Q: The target is a putative bacterial pterin-4-alpha-carbinolamine dehydratase: MTEILNDADRDALLAELGPKGWTLTDDGKGIQCQFKFGTFPEALGWMVRMGIIAEKMNHHPEWTNVYNRVDVTLTSHDAGGLTTLDAKLARKMSAD

The starting design is a 68-residue minibinder: MTEEEKKFLEAMEKVFEEIDELIGDDPDLKKLKRALRENLEEIPKVKEFTLEFEFSNGSTLKFPFKKQ

In silico complex, binder last:
Amino acid sequence: MTEILNDADRDALLAELGPKGWTLTDDGKGIQCQFKFGTFPEALGWMVRMGIIAEKMNHHPEWTNVYNRVDVTLTSHDAGGLTTLDAKLARKMSAD
Amino acid sequence: MTEEEKKFLEAMEKVFEEIDELIGDDPDLKKLKRALRENLEEIPKVKEFTLEFEFSNGSTLKFPFKKQ
């Protein structure tokens, strides 16, 4: 079940993922991270794998790619805050 | 085809082999793989290439690839 994180759970999430490069968005309603790869096809391959995982979760990233870099923002537009799905996808993206 | 393009295609073929276990028998994910594969040769030839998928449940997934 998708739930908006309370302040304690959001703070715990950021403590877990901050060392891996995740930060809050300016409005506090999402988390963002920049990923770097050695080559363009490595970045794209990662995006393809993460896109498949995101579709299986029915929760999709907002992201951009420039060569070997992928900038990811995870938000739950309809929820109005950071959710358990944002957390779950962020963990999967950082574990790969 | 350039050497860079050939290396790109070879690398992406390995990705397509690896994702079959993730995709399984899901028809929407098979369509996603097919669309990516059908456009694969064009991606390294252009500066920007965006693929957007709309799934049967109405959700969308966007791949905004930018080579440079």

What is the site like?

A: The target offers a largely nonpolar helical face, from Phe40 to Lys56, beside a strand running from Trp63 to Val66. The binder meets it with helices and a strand of its own. All structures and binding outcomes here are computed, not measured.

Q: Binder Val15, Ile19 and Leu22 line the target helix between Gly45 and Lys56, while binder Phe63 touches target Met47, Val48, Gly51 and Trp63. What affinity change is expected from Val15Leu, Ile19Thr, Leu22Glu and Phe63Leu together?

A: A large decrease. Binder Leu63 misses target Met47 and Gly51, and binder Glu22 loses target Ile52. Reduced nonpolar coverage is a likely cause, though no substitution is isolated.

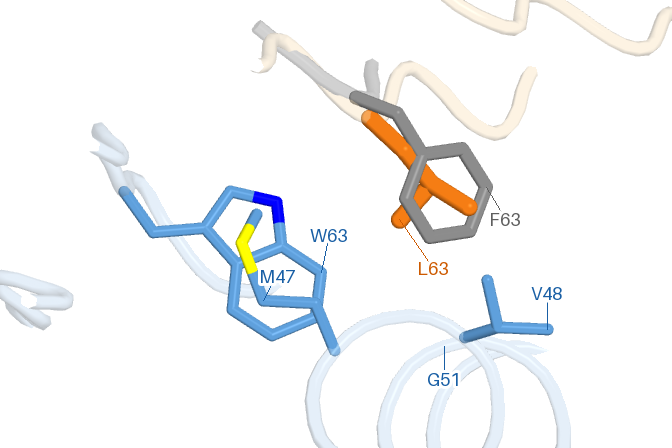
Phe63Leu is shown with the old side chain gray, the new one orange, and target Met47, Val48, Gly51 and Trp63 blue. In every panel, a dashed line is a polar contact in that particular model; the text goes by what most predictions agree on, which may be fewer bonds.

Q: Binder Phe65 touches target Leu44 and Met47, Lys66 pairs with the target backbone, and Lys67 meets target Phe40. Do Phe63Val, Phe65Leu, Lys66Val and Lys67Met give better affinity than the baseline, the best design so far?

A: No, poorer predicted affinity. The backbone pairing survives, but binder Val63 keeps only target Met47, which binder Leu65 loses. The aromatic rings probably fill this space better.

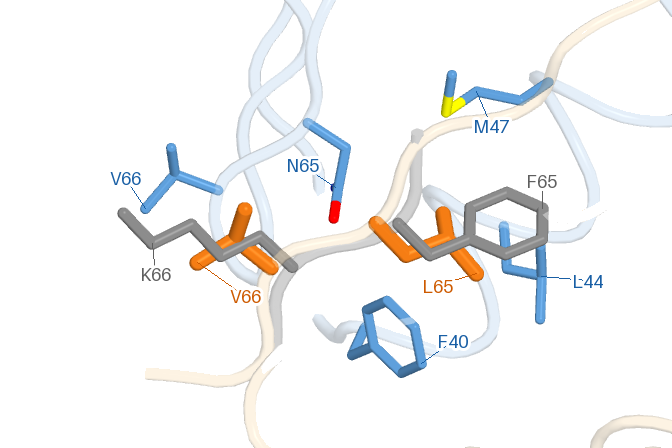
Lys66Val and Phe65Leu appear with target Phe40, Leu44, Met47, Asn65 and Val66.

Q: Binder Met12 rests on target Pro41 and Leu44. How would you categorise Met12Phe?

A: Affinity-reducing, by prediction. The ring touches target Leu44 and Gly45 but leaves Pro41, suggesting that flexible methionine fits better.

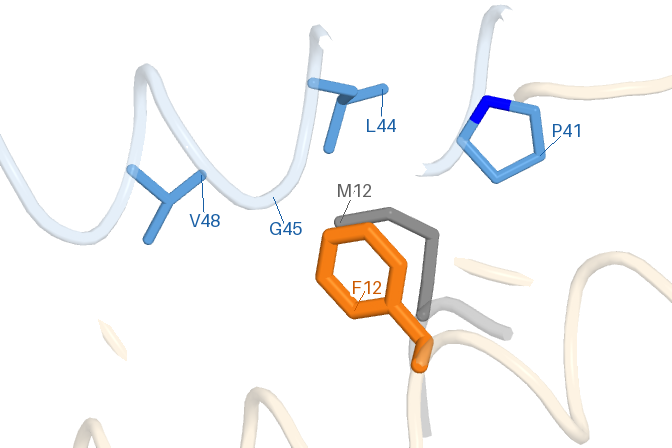
Met12Phe appears with target Pro41, Leu44, Gly45 and Val48.

Q: In the binder, Leu22 touches target Ile52, Thr60 hydrogen-bonds to target His60, Pro64 meets target Trp63, and Lys47 has no steady partner. Do Leu22Met, Lys47Pro, Thr60Ile and Pro64Ile improve or worsen binding?

A: They worsen predicted binding. Binder Ile64 gains a backbone hydrogen bond with target Asn65, but binder Val15 and Phe63 lose target Val48. The responsible substitution is unclear.

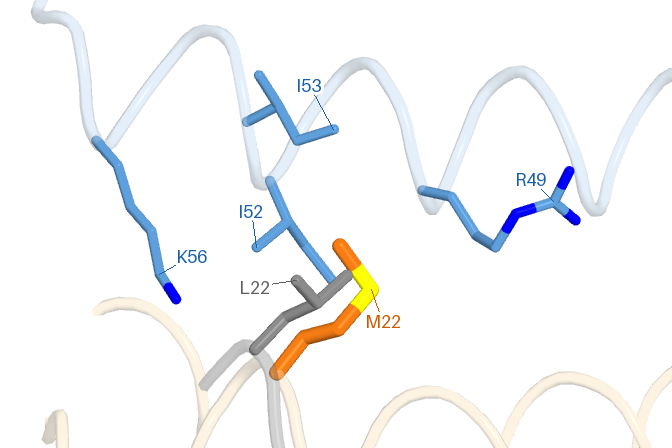
Leu22Met appears with target Arg49, Ile52, Ile53 and Lys56.

Q: Binder Leu36 touches target Val48, and binder Ile43 touches target Phe40. Could Leu36Met and Ile43Met, with Met12Gly and Thr60His, give a tighter hold?

A: No, a far looser hold is predicted. This candidate cannot be placed reliably on the target, so contacts offer no explanation. Glycine might weaken the first helix.

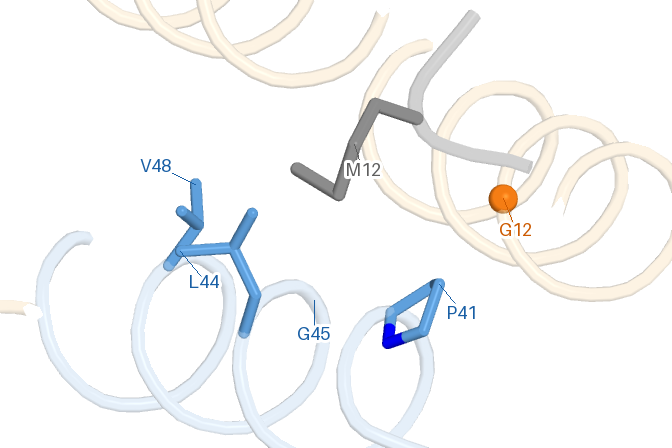
Met12Gly appears with target Pro41, Leu44, Gly45 and Val48.

Q: Binder Ile19 sits against target Val48 and Ile52. Is complex formation favoured by Ile19Trp combined with Ile43Phe, Pro64Lys and Lys67Ile?

A: Strongly disfavoured in the model. Binder Trp19 hydrogen-bonds to the backbone of target Gly45, but neither it nor binder Ile23 reaches target Ile52. Its bulk may disturb packing, although the other substitutions could contribute.

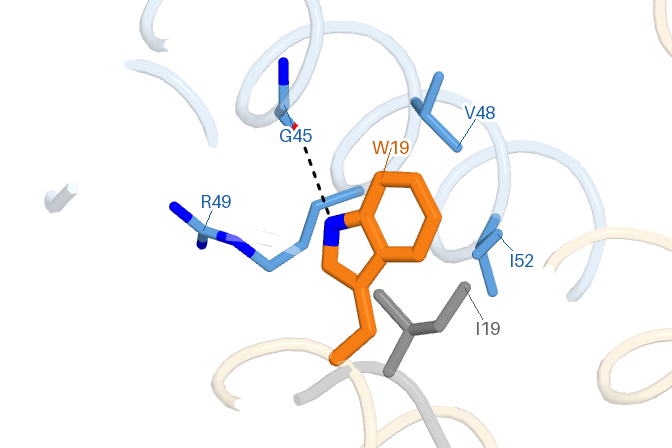
Ile19Trp appears with target Gly45, Val48 and Arg49.

Q: Binder Ala11 lies against target Pro41. What affinity change is expected from Ala11Gly?

A: A decrease. Glycine only grazes that proline, and removing the methyl probably costs both packing and helix stability.

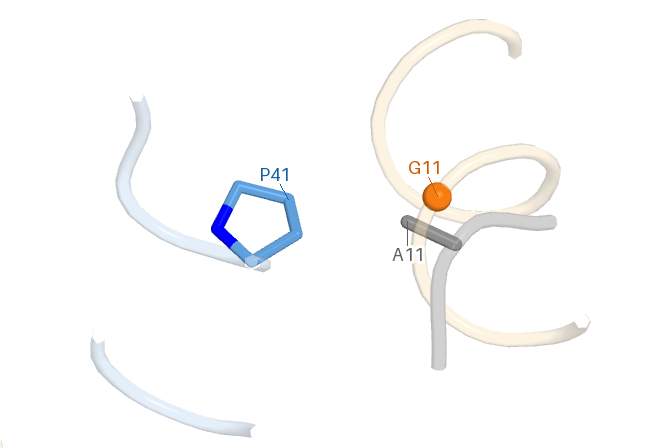
Ala11Gly appears with target Pro41.

Q: Binder Glu41, in the second helix, makes no lasting target contact. Does Glu41Phe give better affinity than the baseline?

A: No, poorer predicted affinity. The ring finds no steady partner either, so the effect is presumably indirect.

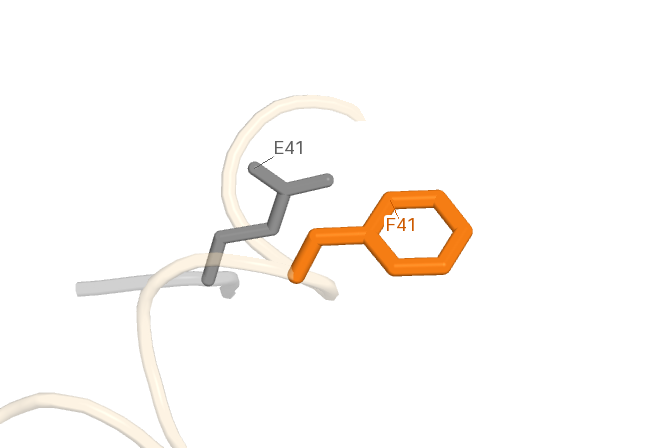
Glu41Phe appears with no target residue close enough to draw.

Q: Binder Thr60, in the second strand, bonds through its backbone to target His60. How would you categorise Thr60Ile alone?

A: Affinity-enhancing in the prediction, and it becomes the baseline. The bond persists, and binder Asp28 no longer sits near the like-charged target Glu55. Isoleucine may suit the strand, but the contacts give no clear cause.

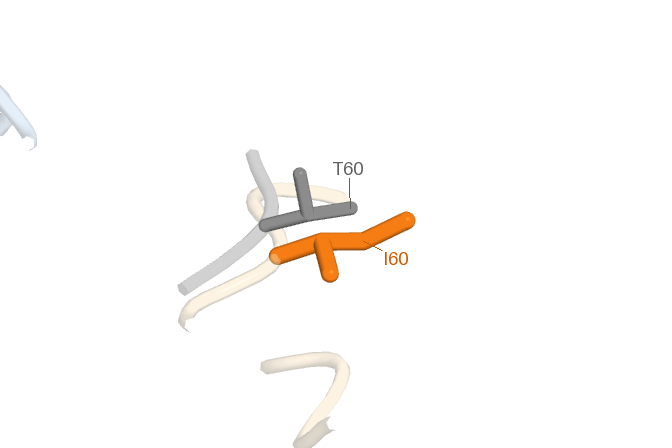
Thr60Ile appears with no target residue drawn.

Q: In this baseline, Ala11 touches target Pro41, Ile19 meets target Val48 and Ile52, Leu22 meets target Arg49, and Pro64 meets target Trp63. Do Ala11Glu, Ile19Val, Leu22Met and Pro64Ile improve or worsen binding?

A: They improve predicted binding, and all carry forward. Binder Glu11 and Val19 keep the old contacts, Met22 reaches target Ile52 and Ile53, and Ile64 touches target Thr64 and pairs with target Asn65. Unlike proline, isoleucine has a backbone NH to donate, which may help. Yet Leu22Met and Pro64Ile also occur in an earlier, poorer candidate, so credit stays with the combination.

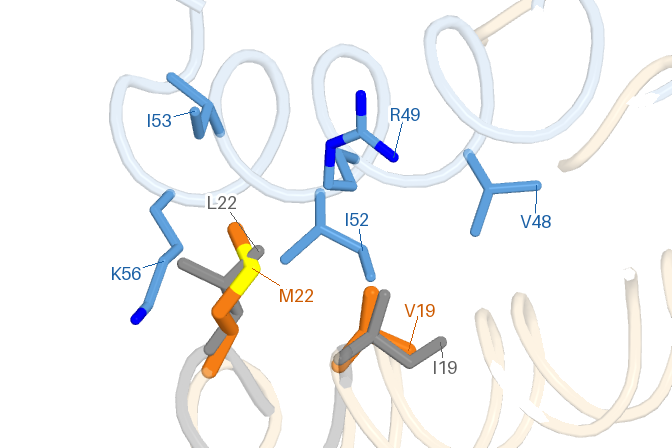
Leu22Met and Ile19Val appear with target Val48, Arg49, Ile52, Ile53 and Lys56.

Q: Binder Phe65 now contacts target Leu44, Met47 and Asn65. Could Phe65Met tighten the hold?

A: No, the modelled hold is looser. Contact with target Met47 disappears, as with leucine here, suggesting that the ring is what reaches it.

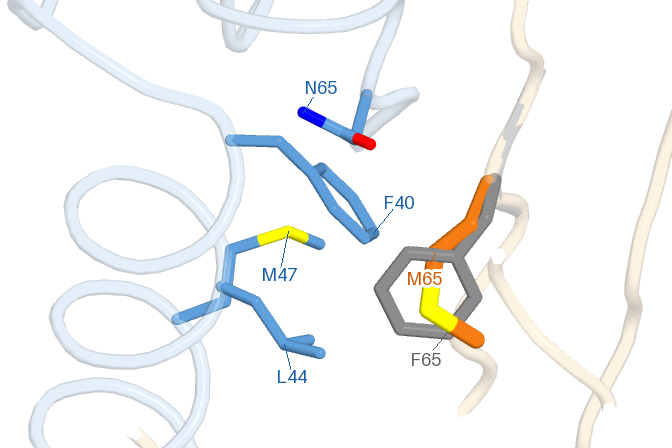
Phe65Met appears with target Phe40, Leu44, Met47 and Asn65.

Q: Binder Glu41 still lacks a steady target partner. Is complex formation favoured by Glu41Leu?

A: Strongly disfavoured, by prediction. Leucine makes no lasting contact, while binder Met12 loses target Pro41 and binder Val19 loses target Val48. Both nonpolar replacements fare worse, so glutamate may support the binder's own fold.

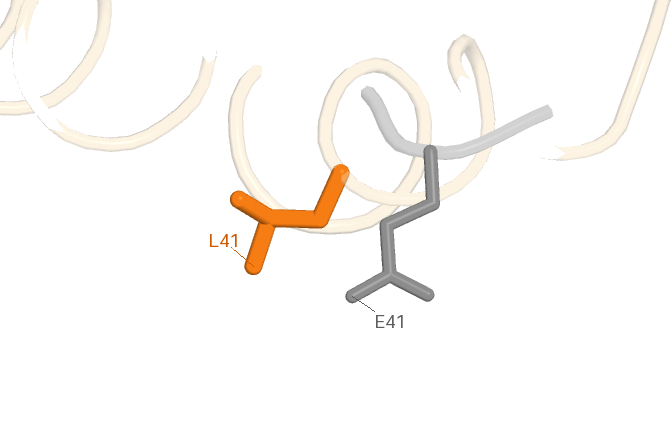
Glu41Leu appears with no target residue close enough to draw.

Q: Binder Phe53, in the first strand, also has no regular target contact. What affinity change is expected from Phe53Val?

A: An increase, making this the baseline. Valine stays off the target too, but binder Leu32 now reaches target Gly51 and Ile52. The smaller side chain may let the binder repack.

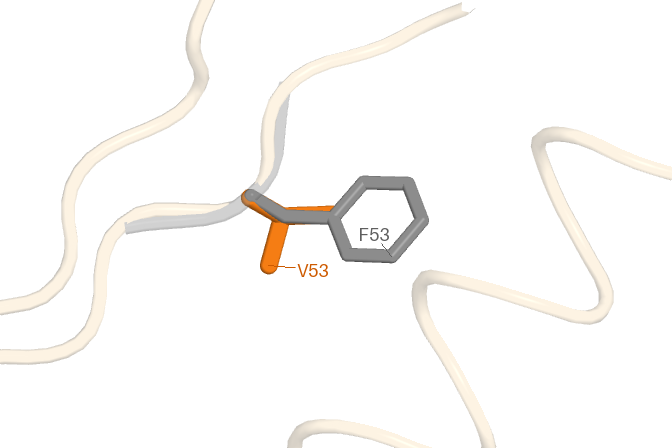
Phe53Val appears with no target residue close enough to draw.

Q: Binder Phe8 spans target Phe40, Pro41 and Leu44. Does Phe8Ala give better affinity than the baseline?

A: No, poorer computed affinity. Alanine retains only target Pro41, probably leaving this nonpolar patch less covered.

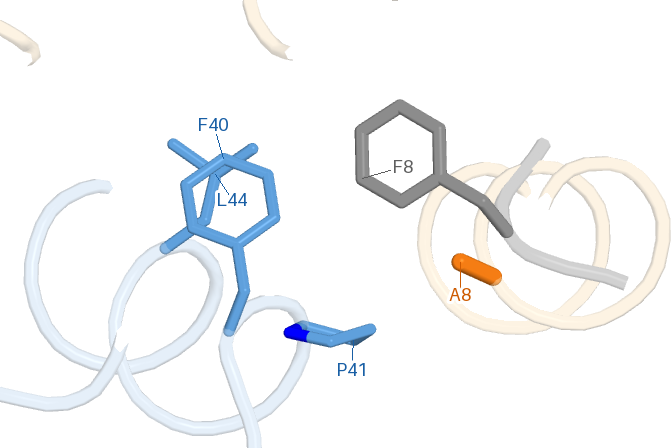
Phe8Ala appears with target Phe40, Pro41 and Leu44.

Q: Binder Leu32 lies against target Gly51 and Ile52. How would you categorise Leu32Phe?

A: Affinity-reducing in the model. The ring keeps both partners and adds target Val48, so lost contacts cannot explain it. Crowding is one possibility.

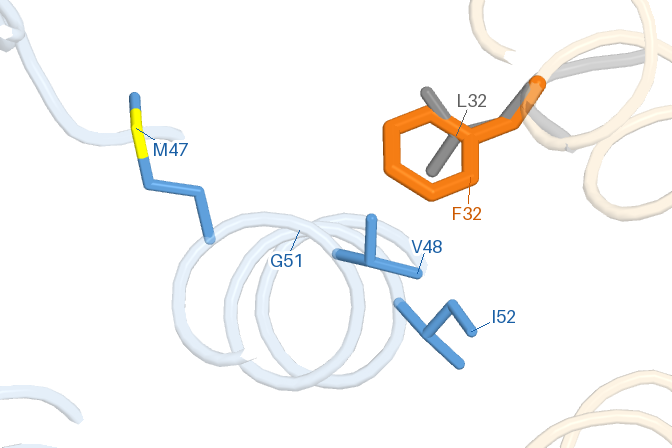
Leu32Phe appears with target Met47, Val48, Gly51 and Ile52.

Q: Binder Leu61 nestles among target Gly51, His60, Pro61 and Trp63. Is complex formation favoured by Leu61Gly?

A: Disfavoured, by prediction. Glycine merely brushes target His60, and binder Ile60 loses its backbone bond to that residue. The substitution likely leaves a gap and loosens the strand.

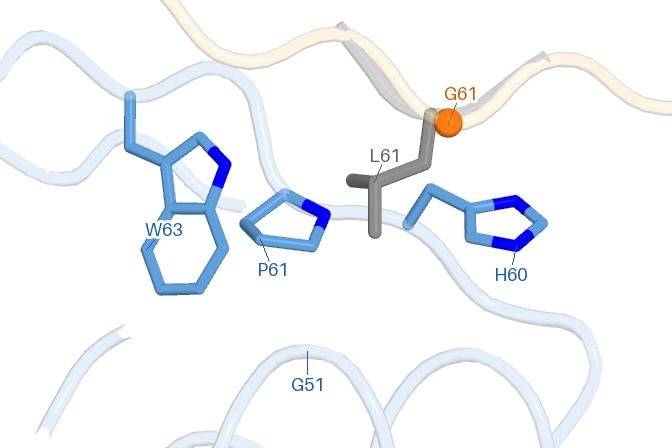
Leu61Gly appears with target Gly51, His60, Pro61 and Trp63.

Q: Which candidate is best overall?

A: The one carrying Ala11Glu, Ile19Val, Leu22Met, Phe53Val, Thr60Ile and Pro64Ile. It is predicted to bind far better than the start, with a confidently modelled interface. Its sequence is: MTEEEKKFLEEMEKVFEEVDEMIGDDPDLKKLKRALRENLEEIPKVKEFTLEVEFSNGSILKFIFKKQ

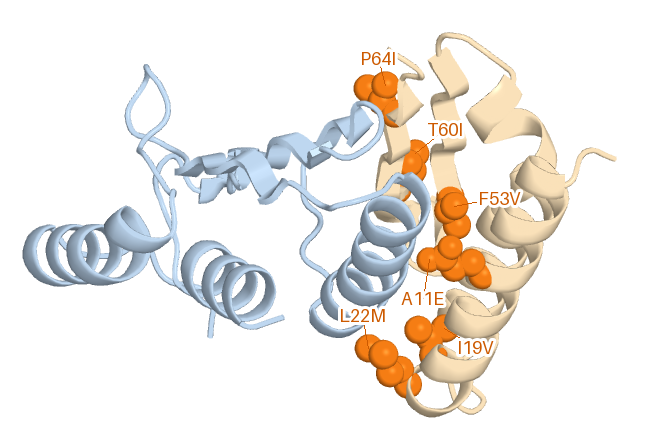
The final complex shows the target pale blue, the binder pale orange, and side chains that differ from the start as orange spheres.

Q: What does this target want from a binder?

A: The predictions favour well-fitted nonpolar side chains along the target helix. Binder Phe8 and a flexible Met12 cover the patch around target Pro41 and Leu44, while medium-sized binder Val19, Met22 and Leu32 surround target Ile52.

They also favour a binder strand that pairs through the backbones of Ile64 and Lys66, with an aliphatic Leu61 against target Trp63 and aromatic Phe63 and Phe65 against target Met47. Isoleucine at binder position 60 and valine at 53 each help as single substitutions, without new target contacts of their own.

In the binder, they disfavour glycine at 11 or 61, losing the rings at 8 or 65, adding rings at 12 or 32, and nonpolar replacements for Glu41, even though it lies outside the interface.